# Mutating a minibinder against a Pedobacter DUF1905 protein

The target is a DUF1905 domain-containing protein from Pedobacter, shown as a sequence that may be just one domain.

Target sequence: MSKAPLIEGTFLLEKIPGKGGWTYLRLPGVSSDYRGKFGTVKVSGTIDDYELINYGLMPIRDGGLFLPIKAEIRKKTGKKEGDKVFVLLYADAEDMPMAMPEDLLVCLQDEPEAYQTYQSYTETERKAFLDWIGEANQDEVRVRRIAQTIDLLLSKQKR

Starting binder, 82 residues: MSELEKALEEVRENLSYILWRLERNPGANEMALMVFLYRQSKKFRREGHLDELIEVFEEVVKNYSEKTANRAIELFKKVLKM

Predicted complex (target, then binder):
């Protein structure tokens, strides 16, 4: 585990222009040594008071990193485009307790509250989801099982 | 009155980000798109607003390359048959 923050500072929330433009943080680049096997930089930490656990930052061509700030994060922090947020992110260790397929990881990252609930489960409980999803032999079944997993996790989220 | 509009705006945001990723790296992002659209299709169909979801989808895909838009349309057609 990294002892020092990978990224620390105050950053401006930006929005892609136009209807439906998503809100994001533009973060400074880091050494390519931090890139994982899927090309993202895996991090955990906080955006203001909002906890992020095991998120993948997307490198951009100019060397920086993108972090999308979903609506639920904006609601919890009370922040919107044009506001500044304090970012404190640490590099994740490569050895997670249990391997997760990249497609499931990306799906969970798209639903931060579901992902937070998933992270609160025991290793045995997480394995049960992974095994059930992994038994799918066709994309349509896999889609339904991942969707059902997310819906279940959202029904159990803490408030 | 504005609850549908808020829901559709969130769809626009989330869909736009998924398509931006899909254009750069299809891999896992194809599954992410299908899962997202499957979940949204079920929700909007149950609420009687599937047509509005489809309209938002058609609007958003125009902002991406023809290759990305065509692939996204193909995947959404598969999801709608589920």

The site has two main parts. The binder's first helix lies against the target's K19–W22 loop and strand residues including M58, F66 and P68. Its second helix meets a helical surface that includes D103, C107, V143 and A147.

All structures and binding effects here are computed estimates that only experiments could confirm. Each design is compared with the parent sequence, the best one found up to that point.

## M31N

If M31N is made, binding is likely to be better. In the binder's second helix, methionine packs against target D103, R142, V143 and I146. The shorter asparagine retains D103 and V143 and adds a hydrogen bond to D103. A polar amide plausibly suits this acidic neighbor better than a hydrophobic chain does. M31N enters the parent sequence.

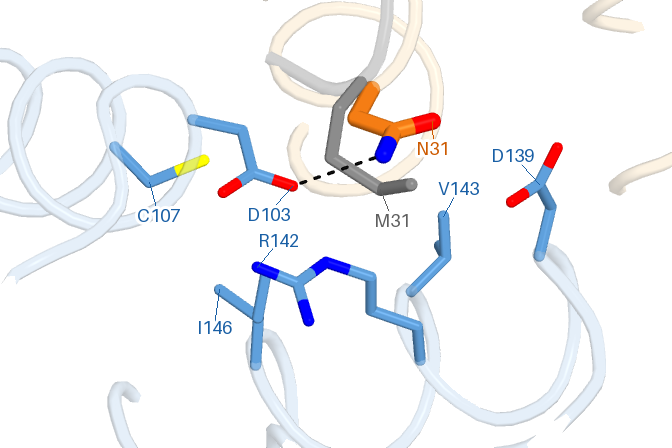
M31N near target D103, R142, V143 and I146, with the old side chain gray, the new one orange and target residues blue. These views use one predicted model apiece and draw its polar contacts as dashes; the text goes by what most predictions agree on, which may be fewer bonds.

## A69R

If A69R is introduced, the predicted verdict for binding is no change. Neither alanine nor arginine at this fourth-helix position makes steady contact with the target, so the added charge has no evident partner there. The parent sequence stays.

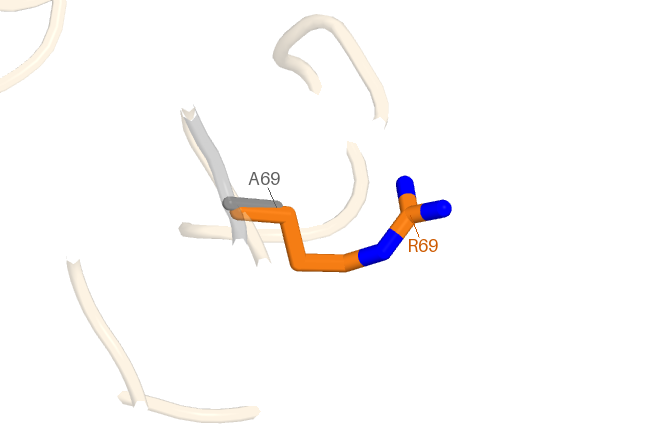
A69R, with no target residue close enough to draw.

## K78E

K78E keeps the binder's predicted affinity about the same. Lysine, in the fourth helix, only grazes target E140, and glutamate makes no lasting contact. The pairing seems too marginal for a charge reversal to matter, and the mutation is dropped.

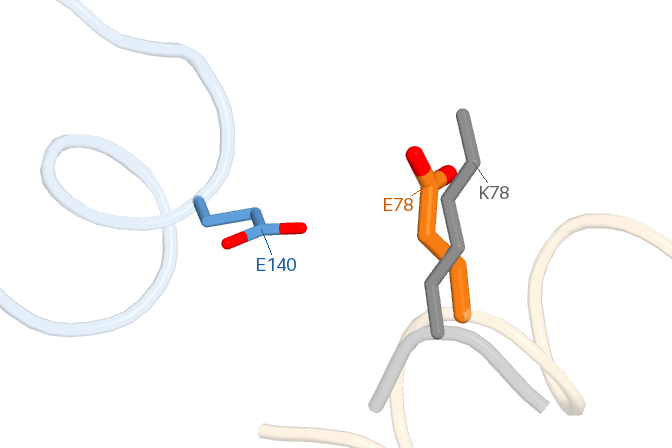
K78E near target E140.

## E59Y

With E59Y engineered in, the target is expected to find the binder a looser partner. Glutamate in the third helix forms a salt bridge with target K19, whereas tyrosine only packs against it. Binder N31 also loses its packing on target V143. The lost charge, the bulky ring or both could be responsible. E59 stays.

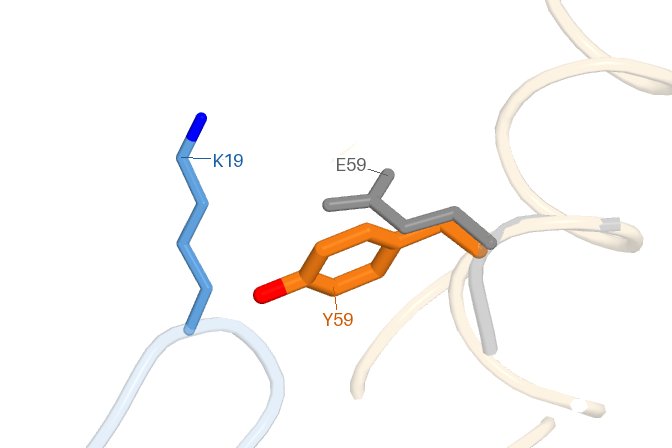
E59Y beside target K19.

## M34I

The modelled interaction of the M34I variant keeps roughly the strength of the parent sequence. Both side chains pack from the second helix against target V143, suggesting that either hydrophobic shape serves. Binder M82 meanwhile trades contact with target V143 for R144. The mutation is not retained.

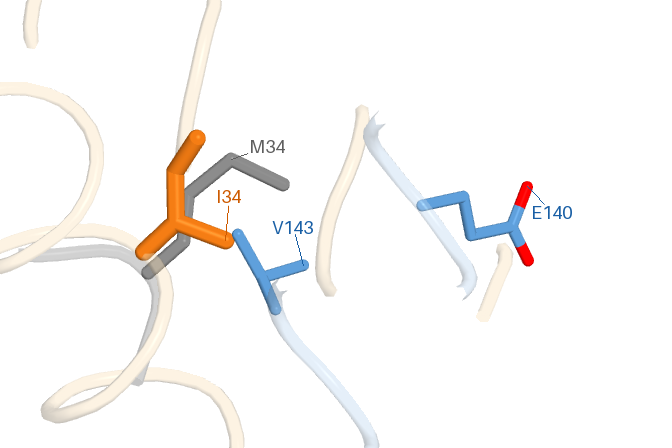
M34I near target E140 and V143.

## Y17N+A69R

If Y17N+A69R is made, binding is likely to improve. Tyrosine in the first helix packs on target W22, F66 and P68; asparagine keeps W22 and P68. Binder W20 gains contact with target I60, and binder R24 with M58, while R69 remains away from the target.

Because A69R alone makes little difference on the same parent sequence, Y17N is the likelier cause. A smaller side chain may let its neighbors settle against the target's strands. Both mutations are carried forward.

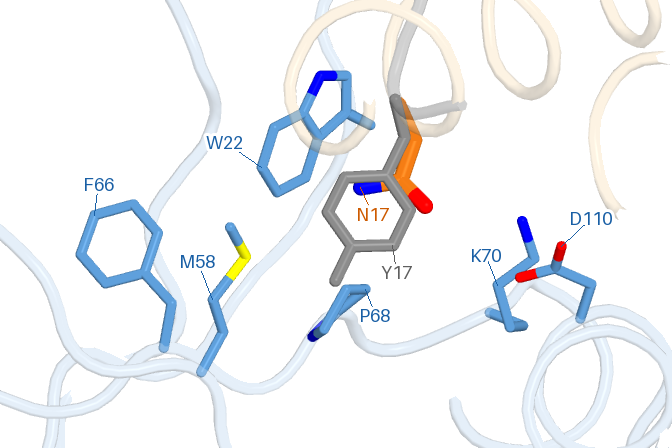
Y17N near target W22, F66 and P68.

## N25S

Introducing N25S gives a computed verdict of little change. This asparagine, in the loop after the first helix, hydrogen-bonds to the backbone of target F38. Serine makes no steady contact, and binder R24 loses its packing on M58. The hydrogen bond appears dispensable, perhaps because water can replace it. N25 stays.

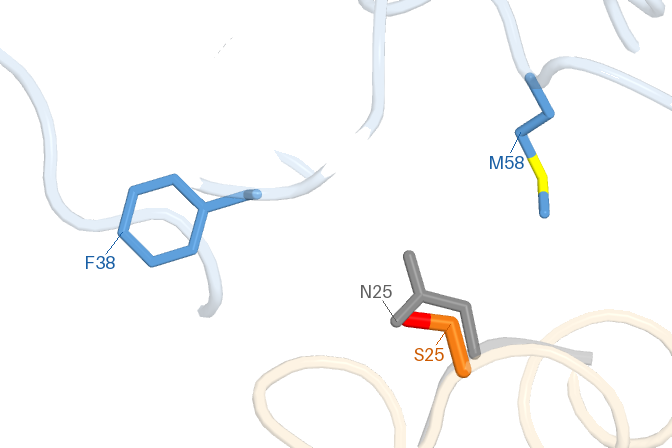
N25S near target F38 and M58.

## E59Q

E59Q leaves predicted affinity essentially where it is. In the current parent sequence, glutamate only brushes target K19, and glutamine has no stable contact. The charge is evidently not needed here. Tyrosine's poorer result may therefore reflect its bulk, although the two parent sequences differ. E59Q is not adopted.

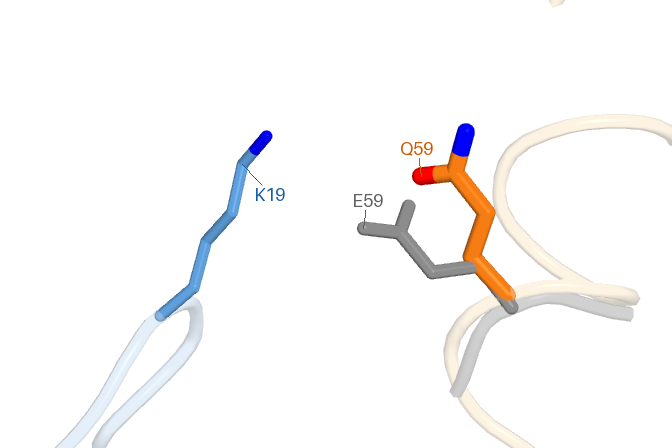
E59Q near target K19.

## R39F

With R39F, the target should find the binder a comparable partner, according to the prediction. Arginine in the second helix forms salt bridges with target E111 and D151 and packs on A147 and I150. Phenylalanine gives up the bridges but packs on A147, I150 and D151. Nonpolar packing may compensate for the lost charge pairing. R39 remains.

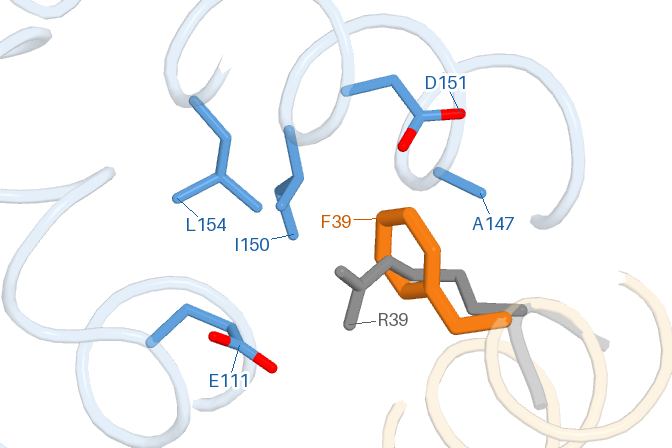
R39F among target E111, A147, I150 and D151.

## K67E

The K67E variant's interaction is predicted to gain strength over the parent sequence. Neither side chain at this fourth-helix position touches the target steadily, so contacts do not explain the gain. An effect on overall charge or on the binder's own fold is possible. K67E joins the parent sequence.

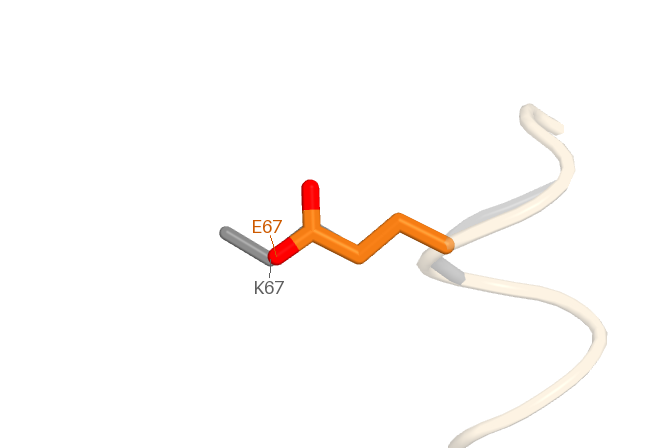
K67E, with no target residue within drawing range.

## N17Y+W20F

If N17Y+W20F is made, binding is likely to be far poorer. Both positions lie in the first helix. The restored tyrosine regains target F66, while phenylalanine keeps tryptophan's contacts with W22, M58 and F66 but loses I60.

The pair may crowd position 17 while underfilling the hydrophobic patch at position 20, though their effects cannot be separated. Neither mutation is kept.

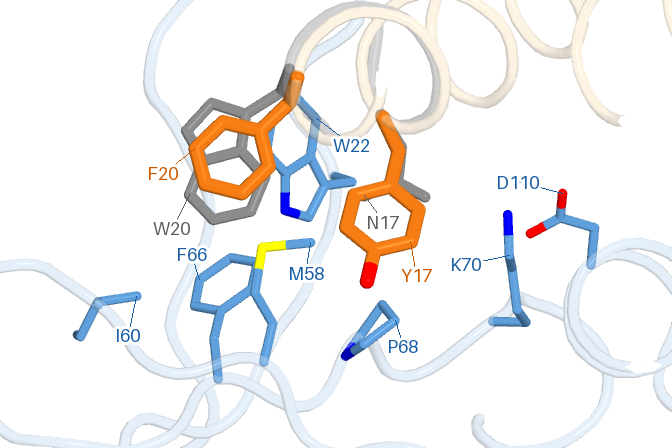
N17Y+W20F near target W22, M58, I60, F66 and P68.

## A28S+A32V

If A28S+A32V is introduced, the expected verdict is impaired binding. In the second helix, S28 packs on target E102 and D103 as alanine does. A32 only skims V106, C107 and D110, whereas valine packs against D103, V106 and C107.

Elsewhere, binder W20 loses target I60, and binder N25 loses its bond to F38. Added bulk may shift the binder, but neither mutation can be blamed individually. Both alanines stay.

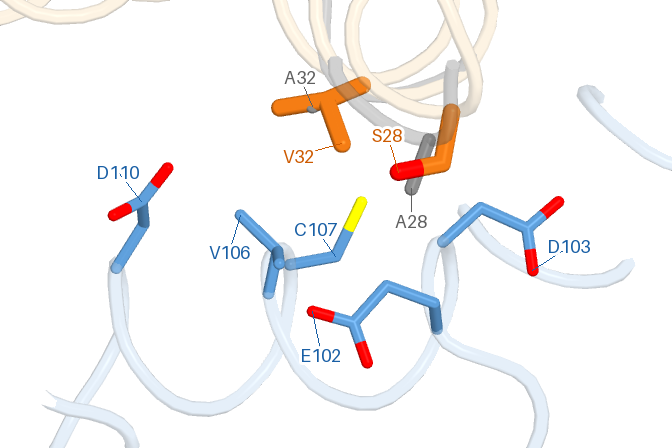
A28S+A32V facing target E102, D103, V106 and C107.

## E13I+A28V

E13I+A28V lowers the binder's computed affinity. Glutamate in the first helix packs on target W22 and forms a salt bridge with R74; isoleucine packs on G20 and W22 but cannot pair with a charge. V28 keeps alanine's partners, E102 and D103, and the binder again loses its contacts with I60 and F38.

The missing bridge or crowding at position 28 could explain the decline. The parent sequence is unchanged.

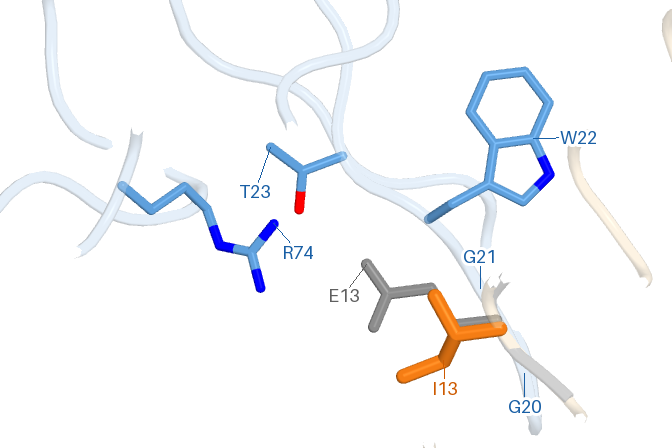
E13I near target G20, W22 and R74.

## W20Y

With W20Y, the target is predicted to find the binder a looser partner. Tryptophan spans target W22, M58, I60 and F66, while tyrosine reaches only W22 and F66. Binder E9 gains a hydrogen bond to the target's G20 backbone, and binder N25 loses its bond to F38.

This single mutation suggests that the larger indole ring covers the patch better, which also fits the design containing W20F. W20 stays.

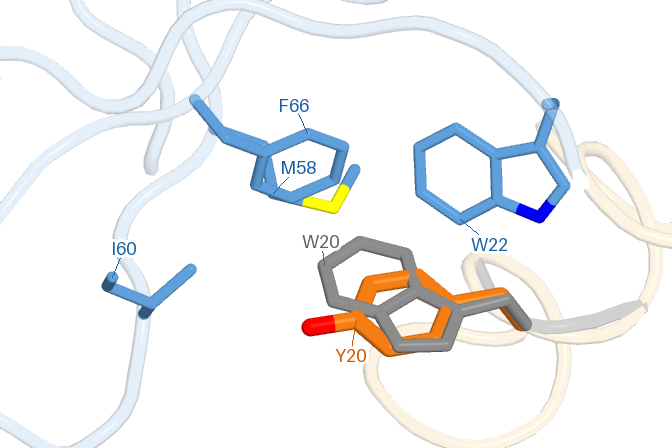
W20Y against target W22, M58, I60 and F66.

## R12Q

The R12Q variant's interaction is modelled as losing strength against the parent sequence. Both side chains pack from the first helix on target K19 and G20, and glutamine removes a positive charge close to K19. That might seem helpful, so the contacts leave the decline unexplained. R12 is retained.

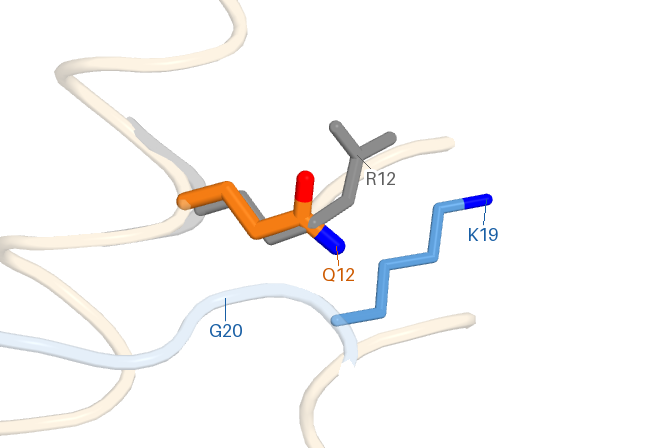
R12Q beside target K19 and G20.

## The final design and what the target wants

The best design carries Y17N+M31N+K67E+A69R. It is predicted to bind far better than the starting binder, with a confidently modelled interface.

Final sequence: MSELEKALEEVRENLSNILWRLERNPGANENALMVFLYRQSKKFRREGHLDELIEVFEEVVKNYSEETRNRAIELFKKVLKM

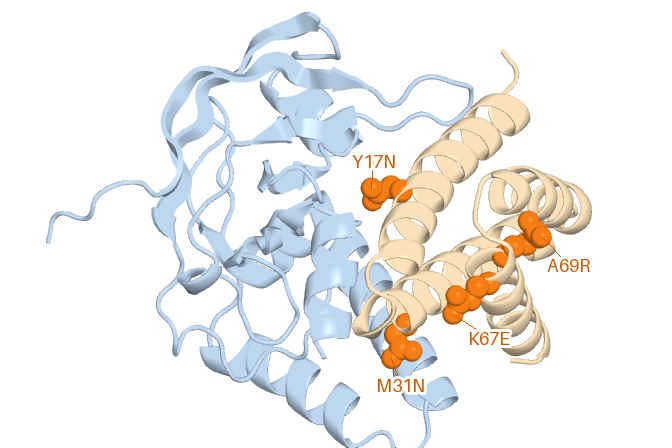
The final complex, with the target pale blue, the binder pale orange and side chains that differ from the start as orange spheres.

In the binder's first helix, the predictions favor tryptophan at position 20, covering target W22, M58, I60 and F66, with a compact asparagine beside it at 17. They also favor arginine over glutamine at 12. Binder E13, N14 and R21 supply polar links to target R74, K70 and D110, respectively, though none is tested alone.

In the second helix, the predictions favor asparagine at 31, hydrogen-bonded to target D103. Binder M34, V35 and Y38 pack along the target's V143–A147 stretch, where position 34 also accepts isoleucine. Position 39 takes either charge-pairing arginine or aromatic phenylalanine. Away from the interface, glutamate is favored at 67 for reasons that remain unclear.

The predictions argue against a smaller ring at 20 and against tyrosine at 59. More tentatively, since the evidence comes from paired mutations, they discourage enlarging the alanines at 28 and 32 or removing the charge at 13.